# Substitutions in an antibody Fv against a Pseudoalteromonas ATPase domain protein

The starting design is an antibody Fv modelled against a histidine kinase/HSP90-like ATPase domain-containing protein from Pseudoalteromonas, where it sits across a strand and the neighbouring helix and loop.

Target: MSLFHSPFLTRPHFLYWLIQSQLKALSYLIAERDIQMSFDLSRYQVWLPSATAKIVIGNLIRNAMQHTFCGTIEIHQHQDLITIKKTESIDNLAPQIDTLGYGLGLKLVEQLCQQLNWQCHIEFVKGGCCASVYLCKH

Starting design: VH: EVKLQESGPGLVAPSQSLSITCTVSGFSLTRYYVNWVRQPPGKGLEWLGMIRRGGGTSYNSALKSRLSISKDNSKSQVFLKMNSLQTDDTARYYCARETNVGVVLIMDYWGQGTSVTVSS VL: DIELTQSPASLAVSLGQRATISCRASKSNSKSITLNLFWYQQKPGQPPKLLIYLESYHNSGVPDRFWGSGSGTDFTLNIHPVEEEDAATYYCQHSYGFRWTFGAGTKLEIK

Modelled complex:
Amino acid sequence: MSLFHSPFLTRPHFLYWLIQSQLKALSYLIAERDIQMSFDLSRYQVWLPSATAKIVIGNLIRNAMQHTFCGTIEIHQHQDLITIKKTESIDNLAPQIDTLGYGLGLKLVEQLCQQLNWQCHIEFVKGGCCASVYLCKH
Amino acid sequence: EVKLQESGPGLVAPSQSLSITCTVSGFSLTRYYVNWVRQPPGKGLEWLGMIRRGGGTSYNSALKSRLSISKDNSKSQVFLKMNSLQTDDTARYYCARETNVGVVLIMDYWGQGTSVTVSS
Amino acid sequence: DIELTQSPASLAVSLGQRATISCRASKSNSKSITLNLFWYQQKPGQPPKLLIYLESYHNSGVPDRFWGSGSGTDFTLNIHPVEEEDAATYYCQHSYGFRWTFGAGTKLEIK
């Protein structure tokens, strides 16, 4: 069955609602830590399986929260593109970056994106990492 | 009951230093951030800086060279120091608690503020 | 560094009518600050009180007649219907990187 003809895609979804739902569910991960979330979300309706989208978005957010020591997590959503950028704030304390655990947490996301023909890109940047997913076919 | 109370000198001469203490009760400085905000008479709010749970600080970039924020967790006190005062530093100085609501940090409780006048 | 421009500087509105207060972010490379935008109310002689966080969420005890909205770099606080107790100065606020920025404020008066 094609994901584009699934009966579970009969209603449009605002991506920011899915993102917010996962942030609420995962907020306990940062409650006692020095992590500031920043958001750049837009109102954009998509046709996609909401359960799978929540799993992809949830894993992106969880992975960023679990593997940021002290710093910021930026969530950018423009149309069907979601970008999560994590940046460590402690410069003169060379914090241990858990790149192995971060990469393993993204493996499920990559596998799901391949099955859905969604593009996934991971880029290591100065002091952090940037993960992007297009949540529609290209 | 969450409470924040600012205590400062009231009147300070130009070129001197300002020291203000924020005494908190009903919460622990090991679990909450504290911000400093000032408001000149008849004017708007200006964020000065903050101190995080672990003691790290962030400052307003225009004022950073003159500001220092510290705390004593055991005394439940947060300190603001500002050097090289000028008359335009005359303002009401507030401390405000910052905490998570979900994943968002907000300033949820404010002190009443303390008035500081910089005058000869 | 994001600058916030509030308009108007002051506003006079009749009881029961709608007040609309605008906040504009000046950085052109930021498309939206919707979830990082906050609205405060300050009455004379009182500290500020948080009304709206993340563009549209109410802080505890805030009446439904207050609501926020936004598009791109433009955000609004709406009050409808306006009541006598709403006479105050309203500030927008943005946060990023453990830094905070306030708008200059909009004074609301009741005609």

Numbering is sequential along each chain. Heavy-chain Y33, R52 and R53 surround target loop residue D34, while heavy-chain V103 rests on a largely hydrophobic patch of target L23, S27, I30, M37 and F39. The light-chain loops follow the target strand from Q36 to L41.

All structures, and all gains, losses or unchanged outcomes, are computed rather than measured. Each candidate is made from and compared with the best design so far, called the parent sequence.

## Heavy-chain N to R at position 100; light-chain S to N at 32 and G to N at 97

Predicted affinity increases, and this candidate becomes the parent sequence. Heavy-chain N100 only grazes the target, whereas R100 hydrogen-bonds to the backbone of target I30, R33 and I35. Arginine plausibly suits the carbonyls exposed at this helix end. Light-chain N97 keeps the backbone bond to target Q36, and N32 makes little contact. No substitution's contribution is isolated.

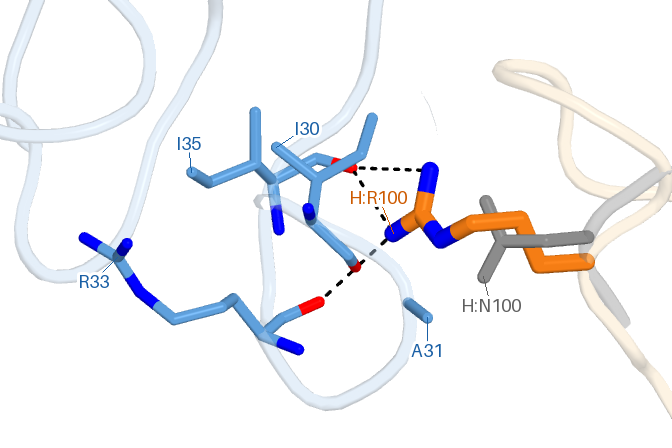
Heavy-chain N to R at position 100, with the old side chain gray, the new one orange and target I30, A31, R33 and I35 blue. Here and below, any dashes link polar atoms that lie close in one sampled model; only those that persist from model to model count as bonds in the text.

## Heavy-chain G to T at position 54 and S to A at 58; light-chain T to D at 34 and W to Y at 100

Predicted binding is stronger, and all four substitutions carry forward. Light-chain D34 trades threonine's contacts with target F39 and D40 for a hydrogen bond to Y16 and a salt bridge with R43. At previously unengaged positions, heavy-chain T54 hydrogen-bonds to target D34 and light-chain Y100 to target Q36. These polar pairings may together explain the gain; heavy-chain position 58 stays out of steady contact.

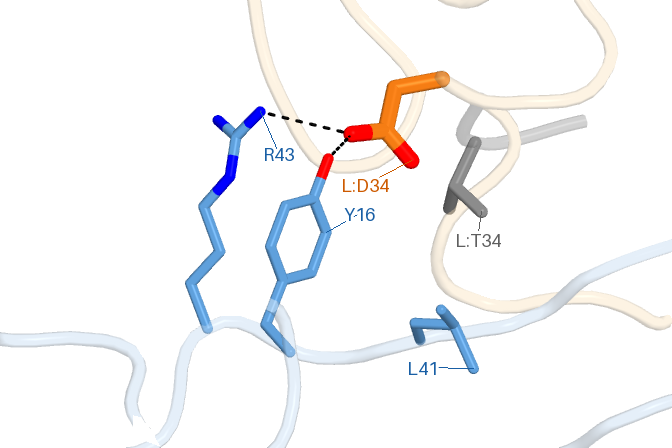
Light-chain T to D at position 34 near target Y16, L41 and R43, with the old binder overlaid on the new pose.

## Heavy-chain R to F at position 31 and R to N at 52; light-chain N to L at 32

Predicted affinity decreases sharply. Removing the heavy-chain arginines eliminates salt bridges to target E32 and D91, although N52 hydrogen-bonds to target D34. Light-chain L32 loses the hydrogen bonds that asparagine makes to target D40 in the current parent sequence. The pose shifts, perhaps because these acidic sites lose their partners.

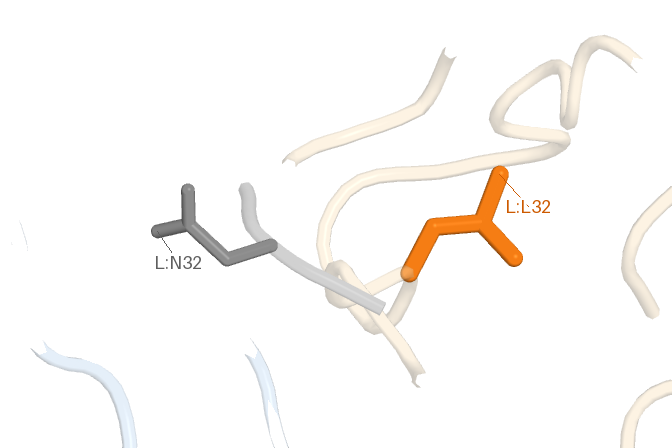
Light-chain N to L at position 32 in overlaid binders, with no target residue close enough to draw.

## Heavy-chain T to N at position 54, G to A at 55 and V to L at 103; light-chain N to R at 32

This candidate has much weaker predicted binding. Heavy-chain N54 gives up threonine's hydrogen bonds to target D34, and light-chain R32 fails to engage target D40 despite its complementary charge. The larger heavy-chain L103 still meets target L23 and S27 but exchanges I30 for F39. The lost hydrogen bonds offer a likely explanation, leaving leucine's effect uncertain.

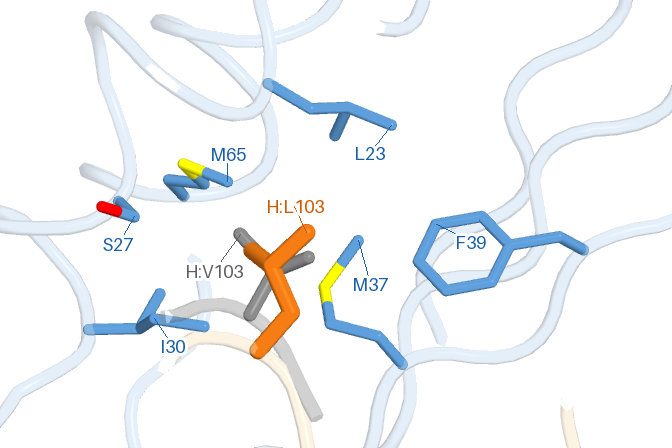
Heavy-chain V to L at position 103 among target L23, S27, I30, M37 and F39.

## Heavy-chain R to K at position 31, Y to R at 33 and T to S at 54

A large decrease in predicted affinity follows. Heavy-chain R33 replaces tyrosine's packing and hydrogen bond at target D34 with a salt bridge, and also reaches target Q36. However, heavy-chain K31 loses the bridge to target E32, and S54 the bonds to target D34. Even conservative replacements can evidently disturb contact geometry.

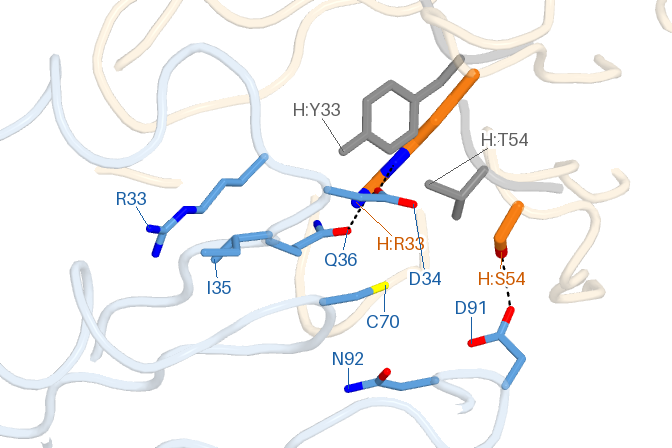
Heavy-chain Y to R at position 33 and T to S at 54, near target D34, Q36 and D91.

## Heavy-chain Y to N at position 33; light-chain N to S at 32 and S to Y at 95

Binding is predicted to be far weaker. Heavy-chain N33 still hydrogen-bonds to target D34 but lacks the ring's packing, and the shorter light-chain S32 only brushes target D40 and L41. Light-chain Y95 gains packing and a hydrogen bond at target Q36, apparently too little to compensate.

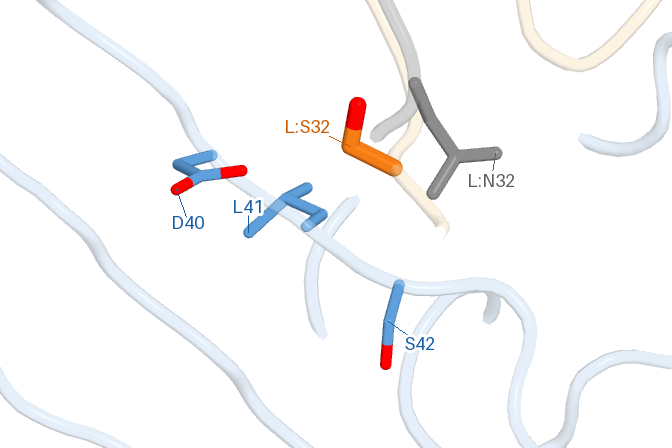
Light-chain N to S at position 32 in overlaid binders, beside target D40, L41 and S42.

## Heavy-chain Y to M at position 33 and R to M at 100; light-chain F to Y at 98

Predicted affinity decreases substantially. Both heavy-chain methionines retain some packing, but M33 loses the hydrogen bond to target D34, and M100 those to the backbone of target I30, R33 and I35. Light-chain Y98 adds bonds to the nearby target backbone. The result suggests that bulk alone cannot replace the heavy-chain donors.

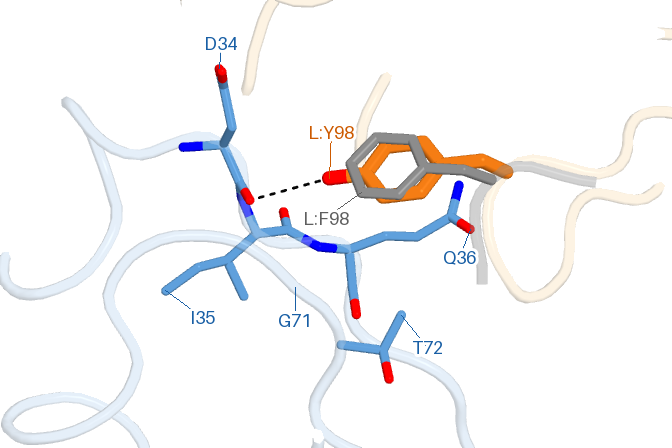
Light-chain F to Y at position 98 near target D34, I35, Q36 and T72.

## Heavy-chain G to A at position 55 and G to S at 56; light-chain N to L at 32 and E to D at 55

Much weaker binding is predicted. Light-chain L32 leaves target D40 for H76, and the neighbouring light-chain S30 and K31 also lose their hold on D40. Shortening light-chain E55 removes its salt bridge to target R43. Neither new heavy-chain residue engages the target steadily, so contacts say little about their effects.

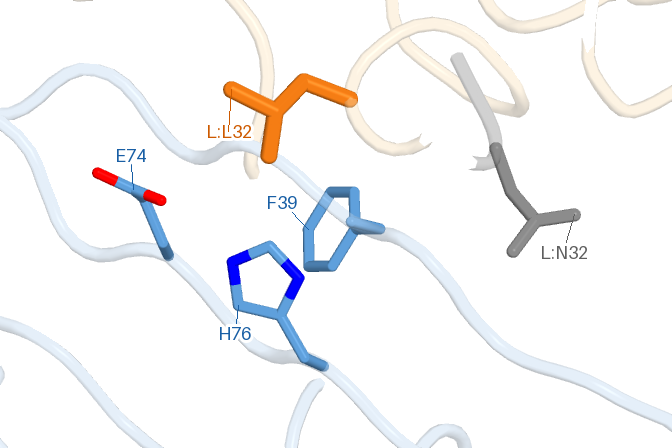
Light-chain N to L at position 32 in overlaid binders, near target F39, E74 and H76.

## Heavy-chain Y to N at position 33, R to Q at 52 and R to H at 53

The candidate's predicted affinity decreases greatly. The new residues all still contact target D34, but the arginines' salt bridges to target D34 and D91 disappear, along with hydrogen bonds to S89 and the loop backbone. Removing both charges and the tyrosine ring together probably leaves this acidic region poorly complemented.

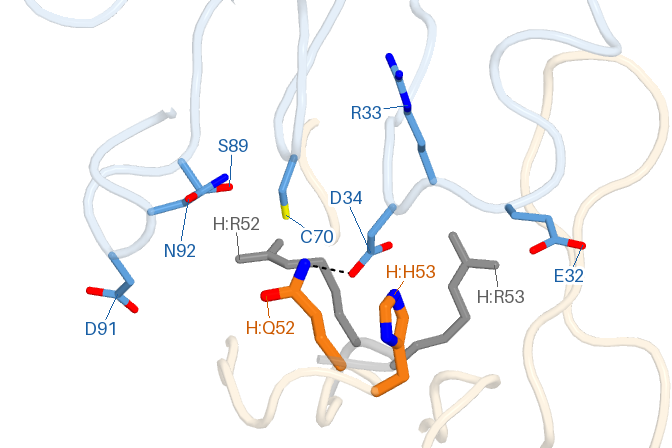
Heavy-chain R to Q at position 52 and R to H at 53, near target E32, D34, S89 and D91.

## Light-chain N to S at position 32, N to K at 97 and Y to W at 100

Predicted binding is markedly weaker. In the parent sequence, light-chain N97 hydrogen-bonds to target Q36, S38 and E74; lysine offers only a salt bridge to E74. Light-chain W100 loses the bond to target Q36, and S32 those to target D40. A charge pair seems a poor exchange for this network.

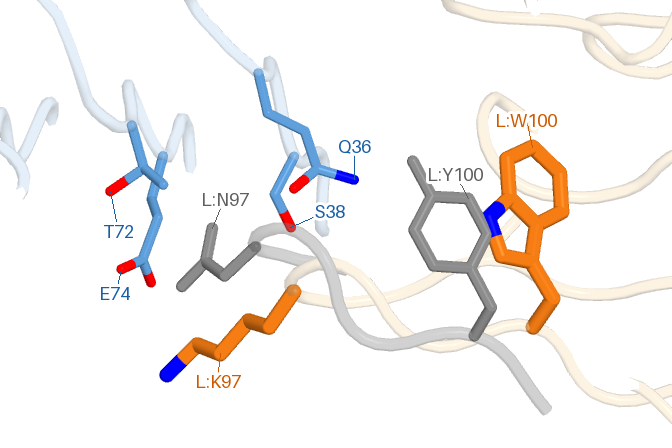
Light-chain N to K at position 97 and Y to W at 100, near target Q36, S38, T72 and E74.

## Light-chain N to S at position 32, D to T at 34, L to F at 35 and S to G at 95

Predicted affinity decreases. Light-chain S32 and T34 lose the polar links to target D40, Y16 and R43. Light-chain F35 forms a backbone bond with target F39 but does not reproduce leucine's packing against Q20, F39 and L41. Light-chain position 95 remains peripheral, so the looser fit of the other three probably dominates.

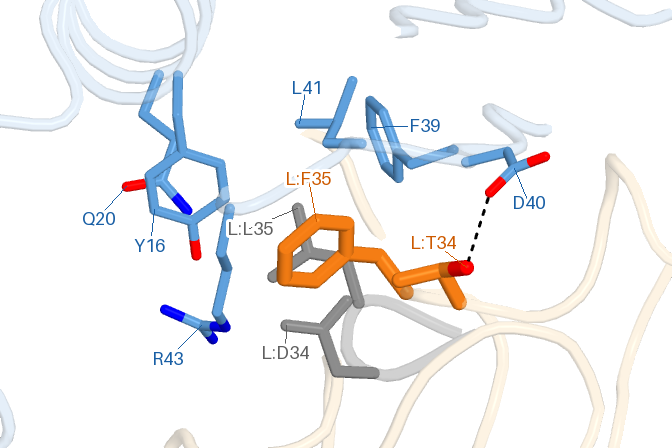
Light-chain D to T at position 34 and L to F at 35, near target Y16, Q20, F39 and R43.

## Light-chain K to I at position 31, D to G at 34 and Y to V at 96

Here predicted binding is far weaker. Light-chain G34 has no side chain to reach target Y16 or R43, and V96 lacks the hydroxyl that bonds to target E74 and H76. Light-chain I31 also loses a backbone bond to target D40 and packing on H78. The cost may be spread across these sites.

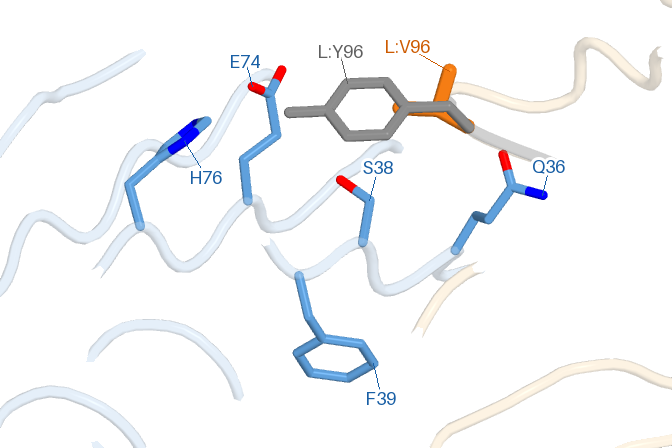
Light-chain Y to V at position 96 near target Q36, S38, E74 and H76.

## Heavy-chain R to D at position 100; light-chain S to R at 30 and D to E at 34

Predicted affinity decreases steeply. The candidate cannot be placed reliably on the target, so its contacts are unknown. Aspartate at heavy-chain position 100 cannot donate arginine's hydrogen bonds to the target backbone, which is one plausible cause. The light-chain substitutions could also disturb existing contacts with target D40, Y16 and R43.

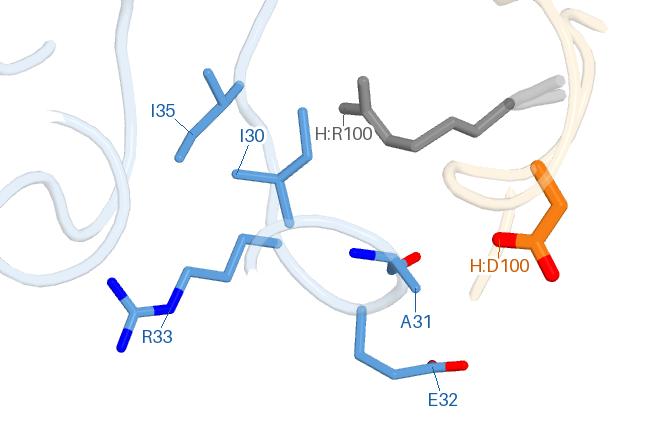
Heavy-chain R to D at position 100, overlaid on the parent sequence's pose near target I30, A31, R33 and I35.

## Heavy-chain R to I at position 53 and G to L at 56; light-chain N to Y at 59

Predicted affinity increases, and the substitutions are retained. Heavy-chain L56 adds hydrophobic contact with target I90, where glycine only skirted D91. Heavy-chain I53 keeps packing against target D34 but gives up arginine's salt bridge and hydrogen bonds, and heavy-chain R52 loses its bridge to target D91. Light-chain position 59 has no steady contact before or after. The new packing may outweigh the polar losses, though its effect is not isolated.

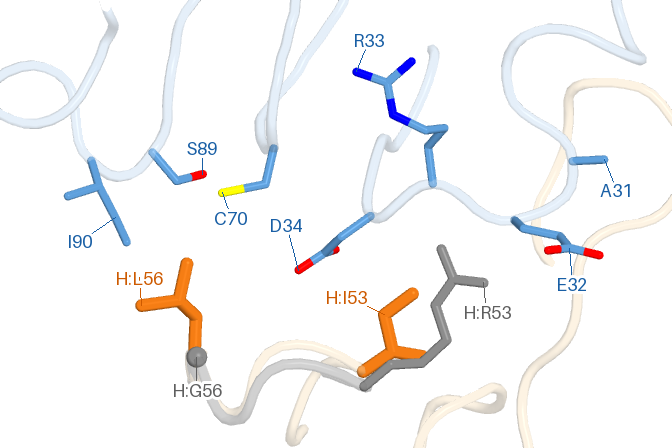
Heavy-chain R to I at position 53 and G to L at 56, near target E32, D34, S89 and I90.

## The final design and what the predictions favor

This last candidate is the best overall, with a confidently modelled interface and much stronger predicted binding than the starting design.

Final design: VH: EVKLQESGPGLVAPSQSLSITCTVSGFSLTRYYVNWVRQPPGKGLEWLGMIRITGLTAYNSALKSRLSISKDNSKSQVFLKMNSLQTDDTARYYCARETRVGVVLIMDYWGQGTSVTVSS VL: DIELTQSPASLAVSLGQRATISCRASKSNSKNIDLNLFWYQQKPGQPPKLLIYLESYHYSGVPDRFWGSGSGTDFTLNIHPVEEEDAATYYCQHSYNFRYTFGAGTKLEIK

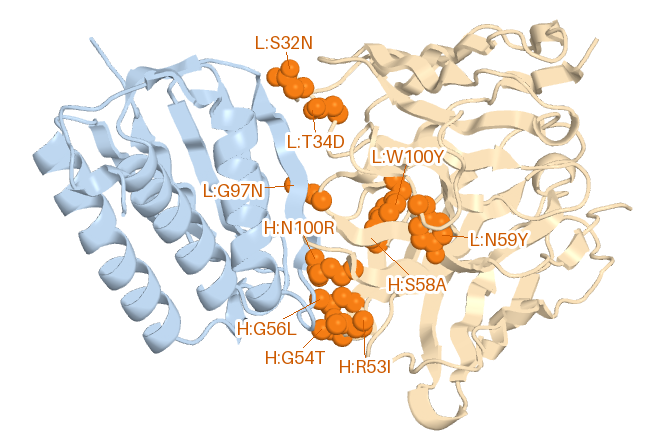
The final complex, with the target pale blue, the binder pale orange and side chains that differ from the start as orange spheres.

Because every candidate combines substitutions, preferences at single positions remain inferences. On the heavy chain, the predictions favor a long hydrogen-bond donor, R100, at the target's helix end, and the hydroxyls of Y33 and T54 around target D34. Heavy-chain R31 and R52 supply positive charge for target E32 and D34, respectively. Aliphatic heavy-chain I53, L56 and V103 provide packing.

On the light chain, they favor polar groups of suitable reach: N32 for target D40, an acidic D34 for target Y16 and R43, and Y96, N97 and Y100 for the target surface of Q36, S38, E74 and H76. Light-chain L35 and F98 add nonpolar packing beside them.

The predictions disfavor combinations that shorten these polar side chains, remove their hydrogen-bonding groups or trade their networks for an isolated salt bridge.